Student: The target is the DUF3168 domain-containing protein from Cohaesibacter.
Target sequence: MTSLSSGALEQAILSSFKSDSALITLLGGVRLYDEPKRNAQFPYLTLTTSYSRDWSTGTETGEEHRIIITIWTAADDRSRQQDILARLRALLDAFEPDMTDHALINLLIERIELRPDRKNHLLQGIMQLRAVTERISN
Starting binder, which is the first reference: MSREEREERKREIKRALFEVMEEAGAAGIDLRRLLERDRRIFDAFVEAILAAGDEALRRLQDLARRLRR

The two are predicted to dock like this:
């Protein structure tokens, strides 16, 4: 059985976000999902792992993950996007996950982009993360 | 040193190395490209610091802090 850490890491990040009252207030509720939500109220946040690859060292099994966090708002709500992004940065800078069989080695915010979607009258705030995890041996 | 202690010490070293790479990158020095080009190079640094003992790890952690300034 292959034990991928992406699920554990995603849940640890989501748990941290859900427990932060400032972020929940900015979102207007617990609006955090693992895929875009049809008919969801703005703002909401999605978090997905876009890929994972082996990042084992000589004696430790490890993985590298690319994680995409997207904040979805109405097109005219740029100030809300900036407030949510700033809060996410603060939460991620302080992030210390509690994962049963995995340890977080590195979490880096690689880029942040605001992307208008004029067709659908929305604004996407996209935060790309790079994470390195290790499996904890027994 | 037990296997568990050795693994945890290696994790501490790896975290410190990543912190140095991140802070160097913020200062315009792309150490990440150098140290991640070949995983054997990264592993060799980890093993060397582990062999050098606690003082080496503290110095690496101090370097990361100094680069943040």
């Amino acid at each position: 059985m292959t034990s991928l850490s992406s699920g554990a890491l995603e849940q640890a990040i989501l748990s941290s976000f859900k427990s932060d009252s400032a972020l929940i207030t900015l979102l207007g509720g617990v609006r955090l999902y693992d895929e875009p939500k049809r008919n969801a109220q703005f703002p909401y946040l999605t978090l997905t792992t876009s890929y994972s690859r082996d990042w084992s060292t000589g004696t430790e099994t490890g993985e590298e993950h690319r994680i995409i966090i997207t904040i979805w708002t109405a097109a005219d709500d740029r100030s809300r996007q900036q407030d949510i992004l700033a809060r996410l940065r603060a939460l991620l800078d302080a992030f210390e996950p509690d994962m049963t069989d995995h340890a977080l080695i590195n979490l880096l915010i690689e880029r942040i982009e605001l992307r208008p979607d004029r067709k659908n009258h929305l604004l996407q705030g996209i935060m790309q993360l790079r994470a390195v995890t290790e499996r904890i041996s027994n | 040193m037990s296997r568990e202690e050795r693994e945890e010490r290696k994790r501490e070293i790896k975290r410190a190395l990543f912190e140095v790479m991140e802070e160097a990158g913020a200062a315009g020095i792309d150490l990440r490209r150098l140290l991640e080009r070949d995983r054997r190079i990264f592993d060799a640094f980890v093993e060397a610091i582990l062999a050098a003992g606690d003082e080496a790890l503290r110095r690496l952690q101090d370097l990361a802090r100094r680069l943040r300034r």
Every structure and every binding outcome here is computed by a model that judges the interface; none is measured. My supervisor wants this checked: is the Arg32 to Phe mutant a better binder than the reference?

Tutor: No, the two are predicted to be on par, so the reference stays. Arg32, on the binder's helix 2, forms salt bridges (attractions between opposite charges) with the target's Glu64 and Glu110, and lies against the target's Arg130. Phe32 gives up both salt bridges but keeps the contact with Arg130. Perhaps that is enough because Arg32 also sits near the like charge of Arg130, which an uncharged ring avoids.

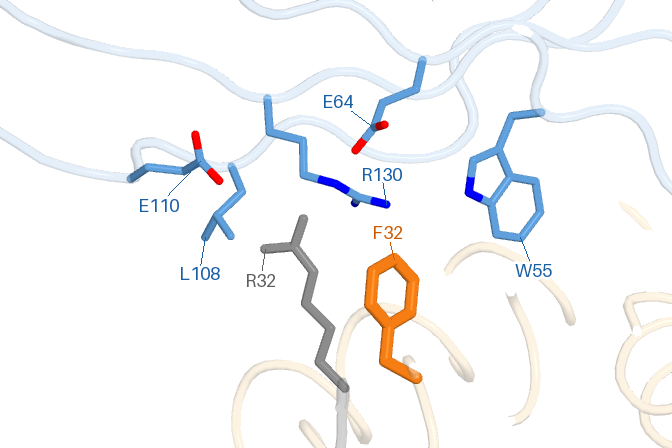
The Arg32 to Phe mutation near target residues Trp55, Glu64, Leu108, Glu110 and Arg130, with the old side chain gray, the new one orange and the target blue. In every panel, a dashed line is a polar contact in that particular model; the description keeps to bonds found in a majority of the models.

Student: Claim: the mutant combining Glu22 to Leu on helix 1 with Asp43 to Ser on helix 3 is a better binder than the reference. Agree or disagree?

Tutor: Disagree; it is predicted to bind far worse, and neither mutation is kept. In the reference, Glu22 hydrogen-bonds to the target's Asn106 and touches its Leu108, while Asp43 touches Thr57 and hydrogen-bonds to the backbone of Gly58 in a target loop. The model cannot place the mutant with confidence, so there are no new contacts to compare. Leucine cannot replace the polar contact of Glu22, which may matter, but the two mutations come together and the blame can't be divided.

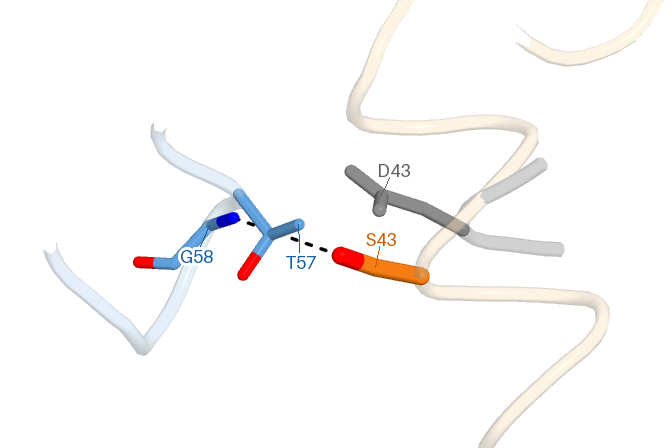
The Asp43 to Ser mutation near target residues Thr57 and Gly58.

Student: Is Leu35 to Phe, on helix 2, a favourable change for binding the target?

Tutor: Yes, it is predicted to be favourable, and Phe35 is carried forward into a new reference. The contacts don't explain why: neither Leu35 nor Phe35 holds a steady contact with the target. Around it, the binder's Glu36 gains a salt bridge with the target's Arg53 and a hydrogen bond to its Trp55. Against that, Lys10 loses its contacts with the target's Thr59 and Glu60, and Glu22 loses its hydrogen bond to Asn106.

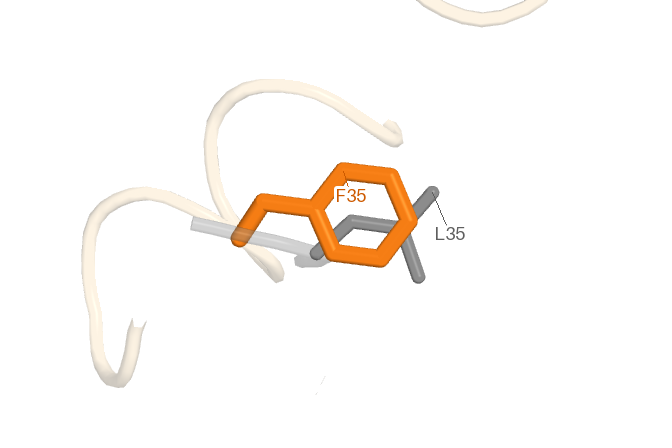
The Leu35 to Phe mutation, with the old binder laid onto the new pose and no target residue close enough to be drawn.

Student: How does the Glu36 to Gly mutant compare with the reference in its affinity for the target?

Tutor: It falls far short of the reference in predicted affinity, so Glu36 stays. That residue pairs with the target's Arg53, and both hydrogen-bonds to and lies against Trp55, although it also sits near the like charge of the target's Glu64. Gly36 has only a marginal contact with Trp55. The likely cost is the side chain itself, since glycine offers neither charge nor bulk.

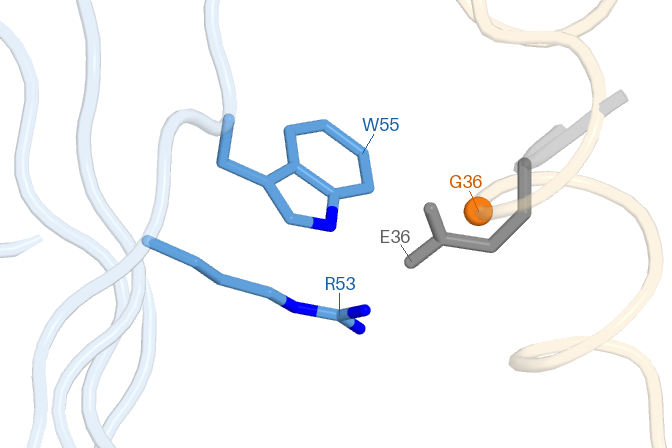
The Glu36 to Gly mutation near target residues Arg53 and Trp55.

Student: My supervisor asks about a double mutant next: is the version with Phe18 to Leu and Glu36 to Arg a better binder than the reference?

Tutor: No, it is predicted to be a far poorer binder, and both mutations are dropped. Phe18, on helix 1, lies against four target residues: Trp55, Ile105, Asn106 and Val132. The model reaches no confident placement for the mutant, so what Leu18 and Arg36 would touch is unknown. Leucine is greasy but lacks the flat aromatic ring, which could matter beside Trp55. Still, Glu36 changes too, so neither mutation can be singled out.

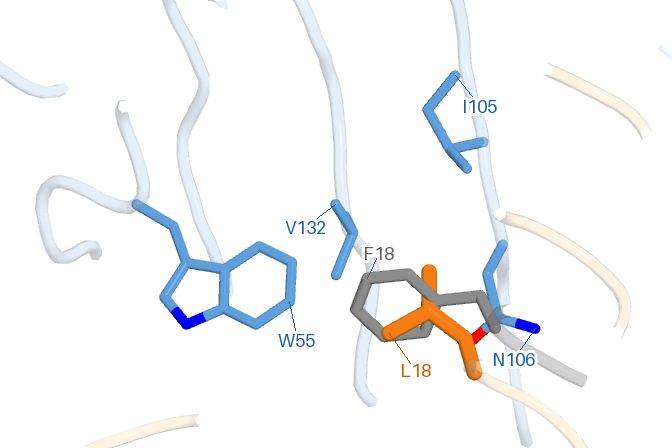
The Phe18 to Leu mutation near target residues Trp55, Ile105, Asn106 and Val132.

Student: Claim: the Glu36 to Thr mutant is a better binder than the reference. Agree or disagree?

Tutor: Disagree; it is predicted to bind worse, though the drop is smaller than with glycine. Thr36 only grazes the target's Arg53 and Trp55, where Glu36 has a salt bridge and a hydrogen bond. Lys10 and Glu22 regain polar contacts with the target, but Asp43 loses hydrogen bonds to Thr57 and Thr59. Threonine is short and uncharged, so it probably cannot replace the pairing with Arg53. Glu36 stays.

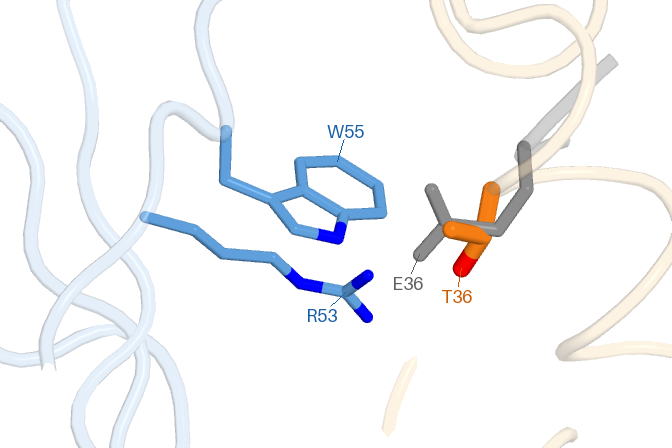
The Glu36 to Thr mutation near target residues Arg53 and Trp55.

Student: Is Arg39 to Glu, on helix 3, favourable for binding the target?

Tutor: No, it is predicted to be strongly unfavourable, and Arg39 stays. Arg39 has a salt bridge with the target's Asp54, hydrogen bonds to the backbone of Asp54 and Ser56, and contacts with Trp55 and Thr57. Glu39 keeps only the contact with Thr57. The reversed charge is a plausible cause, because one acid cannot form a salt bridge with another.

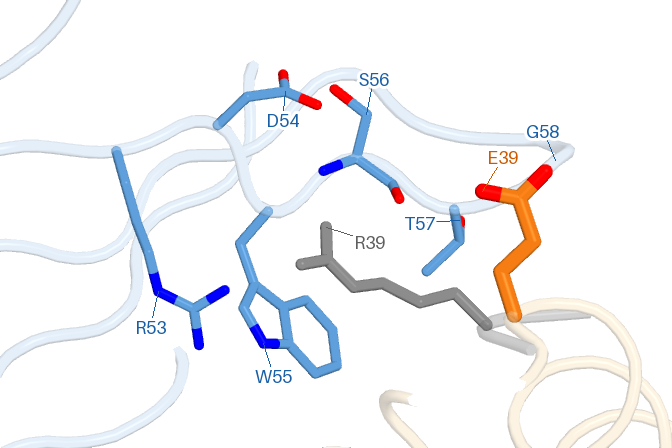
The Arg39 to Glu mutation near target residues Arg53, Asp54, Trp55, Ser56, Thr57 and Gly58.

Student: And Glu22 to Asp: how does that mutant compare with the reference in affinity?

Tutor: It is predicted to outperform the reference, so Asp22 joins Phe35 in the new one. Glu22 touches the target's Leu108 but sits near the like charge of Glu64. Asp22 still touches Leu108, hydrogen-bonds to Asn106, forms a salt bridge with Arg130 and is no longer listed close to Glu64. The shorter acid seems to keep the useful charge while easing the repulsion. One contact is lost elsewhere, the salt bridge from Arg39 to the target's Asp54.

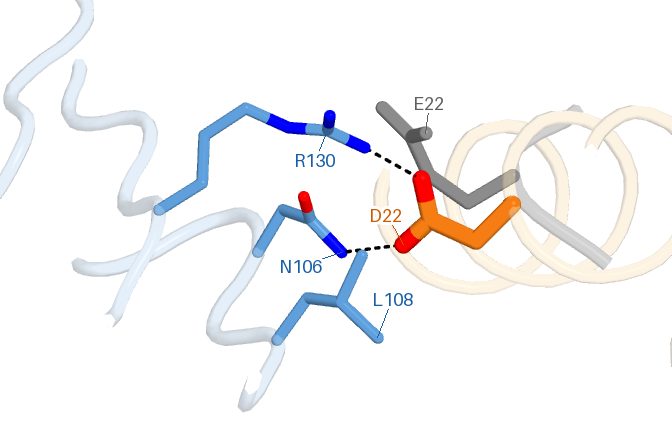
The Glu22 to Asp mutation near target residues Asn106, Leu108 and Arg130.

Student: My supervisor returns to position 39: is the Arg39 to Leu mutant a better binder than the reference?

Tutor: No, it is predicted to be a poorer binder, so Arg39 stays. Leu39 still touches the target's Trp55 and Thr57, but loses the hydrogen bonds that Arg39 makes to the backbone of Asp54 and Ser56. Leucine has no polar group in its side chain to replace them, which may explain the loss.

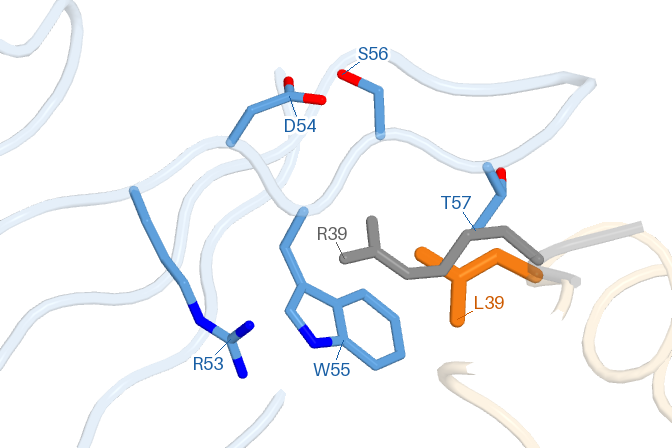
The Arg39 to Leu mutation near target residues Arg53, Asp54, Trp55, Ser56 and Thr57.

Student: Claim: the mutant with Lys14 to Ile on helix 1 and Asp43 to Ser is a better binder than the reference. Agree or disagree?

Tutor: Disagree; it is predicted to bind far worse, and neither mutation is kept. Lys14 has salt bridges with two target acids, Glu60 and Glu134, and Asp43 hydrogen-bonds around Thr57, Gly58 and Thr59. Again the model gives no trustworthy placement for the mutant. Isoleucine carries no charge to offer those acids, a likely part of the problem, but this pair doesn't separate its effect from that of Ser43.

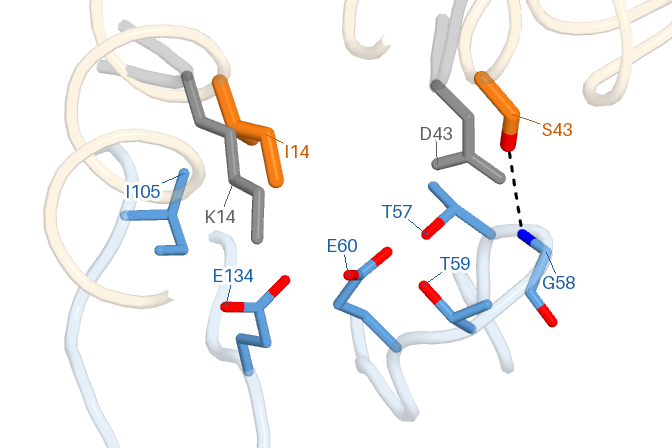
The Lys14 to Ile and Asp43 to Ser mutations near target residues Thr57, Gly58, Thr59, Glu60, Ile105 and Glu134.

Student: Is the pair Arg3 to Pro, near the start of helix 1, and Glu36 to Lys favourable for binding?

Tutor: No, it is predicted to be strongly unfavourable, and both are dropped. Arg3 makes only slight contact with the target's Ser137 and Asn138, and Pro3 makes none that lasts. Lys36 still touches Trp55 and gains a salt bridge with the target's Glu64, but now sits near the like charge of Arg53. These contacts don't account for so large a drop, and the pair doesn't show which mutation causes it.

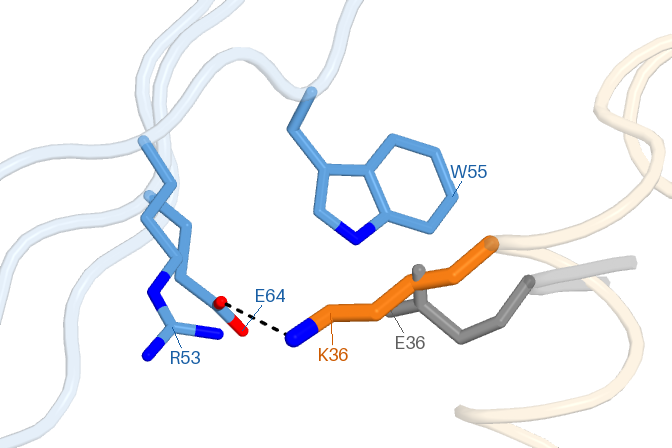
The Glu36 to Lys mutation near target residues Arg53, Trp55 and Glu64.

Student: How does the mutant with Lys10 to Arg on helix 1 and Glu36 to Arg compare with the reference in affinity?

Tutor: It is predicted to outperform the reference, so Arg10 and Arg36 are carried forward with Phe35 and Asp22. Lys10 only brushes the target's Glu60, whereas Arg10 forms a salt bridge with it and hydrogen-bonds to Thr59. Arg36 gives up the contacts with Arg53 and Trp55 for a salt bridge with Glu64. The binder's Glu7 also gains contacts with the target's Glu60 and Ser137. The new pairings with acids probably help, but the gain belongs to the pair, not to either mutation alone.

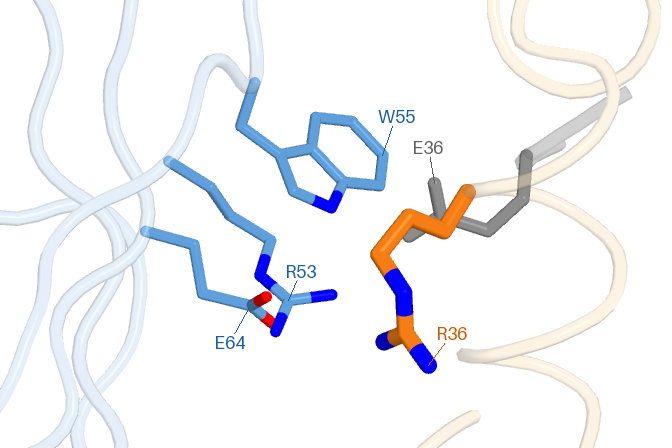
The Glu36 to Arg mutation near target residues Arg53, Trp55 and Glu64.

Student: My supervisor asks about Arg39 to Asn: is that mutant a better binder than the reference?

Tutor: No, it is predicted to be a poorer binder, and Arg39 stays. Asn39 keeps the hydrogen bond to the backbone of the target's Ser56 and the contact with Trp55, but loses Thr57. Nearby, Arg32 loses its polar contacts with the target's Glu64 and Asn106, and Phe35 loses Trp55. Asparagine's smaller size may leave this edge less well filled.

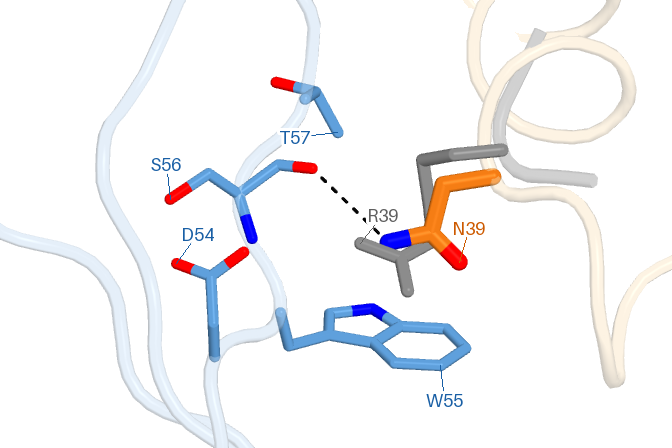
The Arg39 to Asn mutation near target residues Asp54, Trp55, Ser56 and Thr57.

Student: Claim: with the reference changed, the Arg32 to Phe mutant is now a better binder. Agree or disagree?

Tutor: Disagree; it is predicted to be about equal, so Arg32 stays. Arg32 now has a salt bridge with the target's Glu64 and a hydrogen bond to Asn106. Phe32 loses both but lies against Trp55, Glu64 and Arg130, and the binder's Asp22 regains its salt bridge with Arg130. Contact by the ring again seems to offset the lost polar pairing.

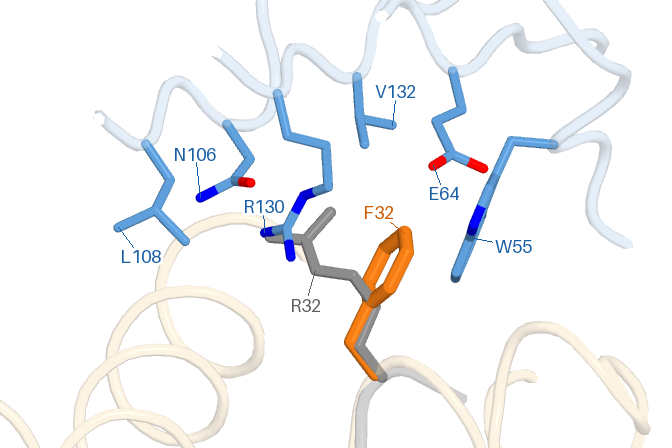
The Arg32 to Phe mutation near target residues Trp55, Glu64, Asn106, Leu108, Arg130 and Val132.

Student: Is the pair Arg10 to Ser and Phe18 to Ser favourable for binding the target?

Tutor: No, it is predicted to be strongly unfavourable, and neither is kept. Arg10 holds the target's Thr59 and Glu60, while Phe18 covers Trp55, Ile105, Asn106 and Val132. The model finds no reliable placement once both are serine. Serine is small and uncharged, so it can replace neither the salt bridge nor the aromatic surface, but how the loss divides between them is unknown.

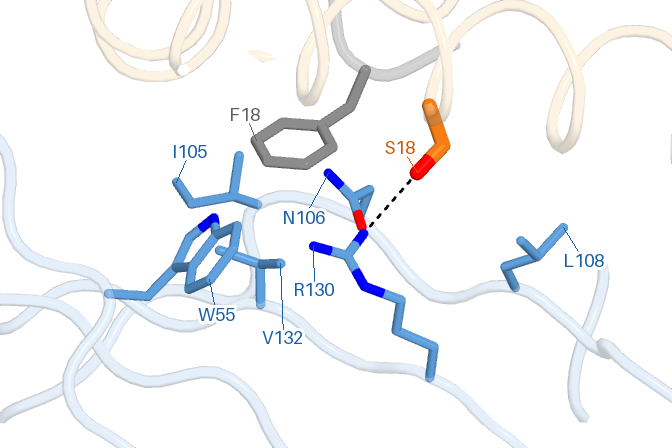
The Phe18 to Ser mutation near target residues Trp55, Ile105, Asn106, Leu108, Arg130 and Val132.

Student: How does the mutant with Arg11 to Met on helix 1 and Phe42 to Trp on helix 3 compare with the reference?

Tutor: It falls far short in predicted affinity, and both mutations are dropped. Arg11 touches the target's Ile105 and has a salt bridge with Glu134; Met11, being uncharged, keeps only Ile105. Trp42 still touches Trp55 but loses Thr57. Glu7 also loses its contacts with the target. The lost charge at position 11 is a reasonable suspect, though Trp42 could be equally responsible.

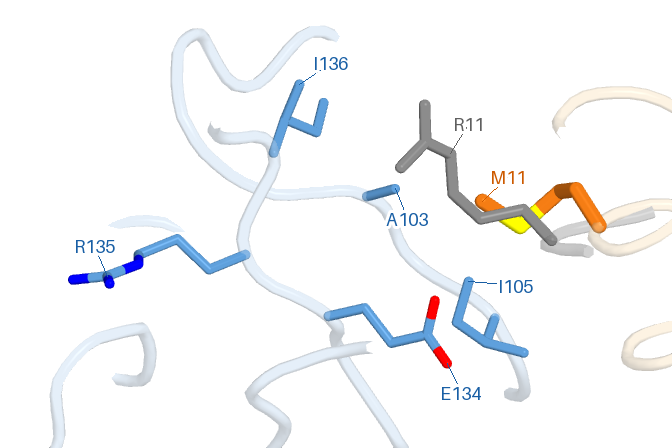
The Arg11 to Met mutation near target residues Ala103, Ile105, Glu134, Arg135 and Ile136.

Student: My supervisor wants Lys14 tested alone: is the Lys14 to Gln mutant a better binder than the reference?

Tutor: No, it is predicted to be a far poorer binder, so Lys14 stays. Lys14 has salt bridges with the target's Glu60 and Glu134 and a hydrogen bond to Thr57. Glutamine is polar but uncharged, and the model has no confident placement for the mutant. Since nothing else changes, the drop belongs to this position, and the missing positive charge is the likeliest reason.

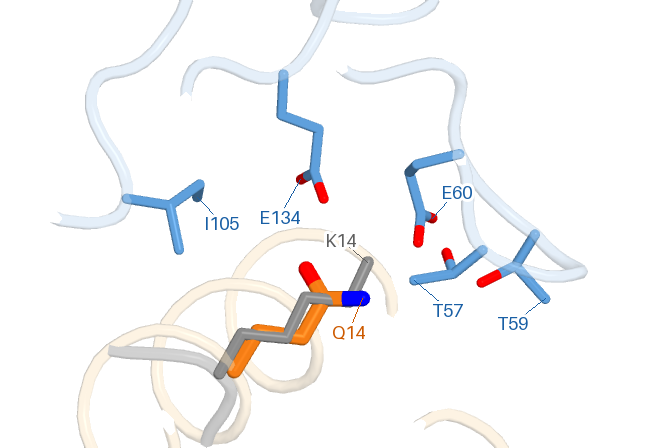
The Lys14 to Gln mutation, with the variant laid onto the earlier design's pose, near target residues Thr57, Thr59, Glu60, Ile105 and Glu134.

Student: Claim: Arg39 to Leu, retried on the present reference, gives a better binder. Agree or disagree?

Tutor: Disagree; it is predicted to be about equal, so Arg39 stays. Leu39 keeps the target's Trp55 but loses Thr57 and the hydrogen bond to the backbone of Ser56. In return, the binder's Arg32 and Arg36 now lie against Trp55, which may make up the difference. The same mutation is predicted to be harmful before Arg10 and Arg36 are present, so its effect depends on its surroundings.

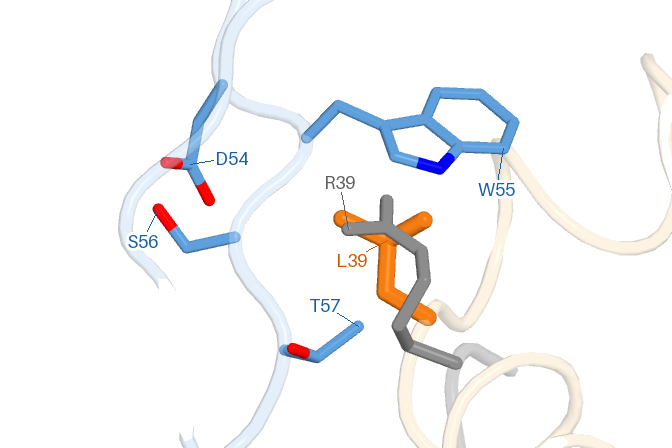
The Arg39 to Leu mutation near target residues Asp54, Trp55, Ser56 and Thr57.

Student: Which design is the overall best, then, and what does it contain?

Tutor: It is the reference with Arg10, Asp22, Phe35 and Arg36, predicted to bind far better than the starting binder.
Final binder: MSREEREERRREIKRALFEVMDEAGAAGIDLRRLFRRDRRIFDAFVEAILAAGDEALRRLQDLARRLRR

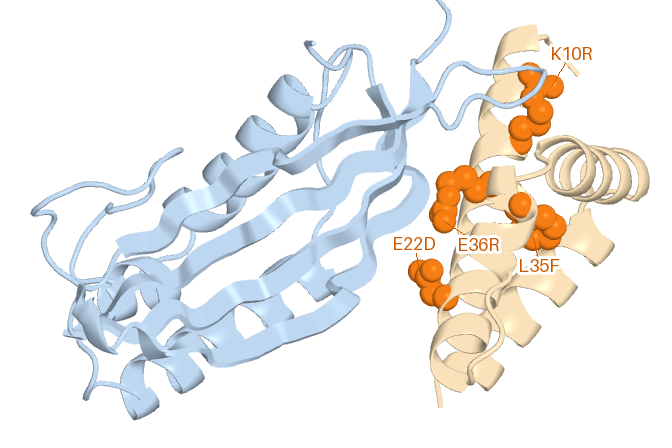
The whole final complex, with the target pale blue, the binder pale orange and the side chains that differ from the start shown as orange spheres.

Student: What does this target want from a binder?

Tutor: The predictions favor positive charge on helix 1 facing the target's Glu60 and Glu134. Lys14 is the clearest case, since changing it to glutamine alone is very costly. Arg10 and Arg11 appear to serve the same patch, but they are only tested alongside other mutations.

Next comes an aromatic surface for the target's Trp55 and Ile105. Phe18 covers both, and replacing it with leucine or serine goes badly, though always with a second mutation. Phe35 is favored over leucine, and in the final model it rests on Trp55. Phe42 also touches Trp55, but its own importance is unproven.

Position 22 favors a short acid: aspartate improves on glutamate near the target's Asn106 and Leu108. Position 36 seems to need a long, charged side chain, because glycine and threonine each lose ground alone. Arginine is kept there, but only together with Arg10, and the lysine result is clouded by Pro3. Position 32 is tolerant, with arginine and phenylalanine predicted to be equal.

At position 39, avoid an acid beside the target's Asp54. Asparagine is also worse, while leucine ranges from harmful to neutral depending on the reference. Asp43 is best left alone for now: serine there accompanies two large drops, but is never tested by itself.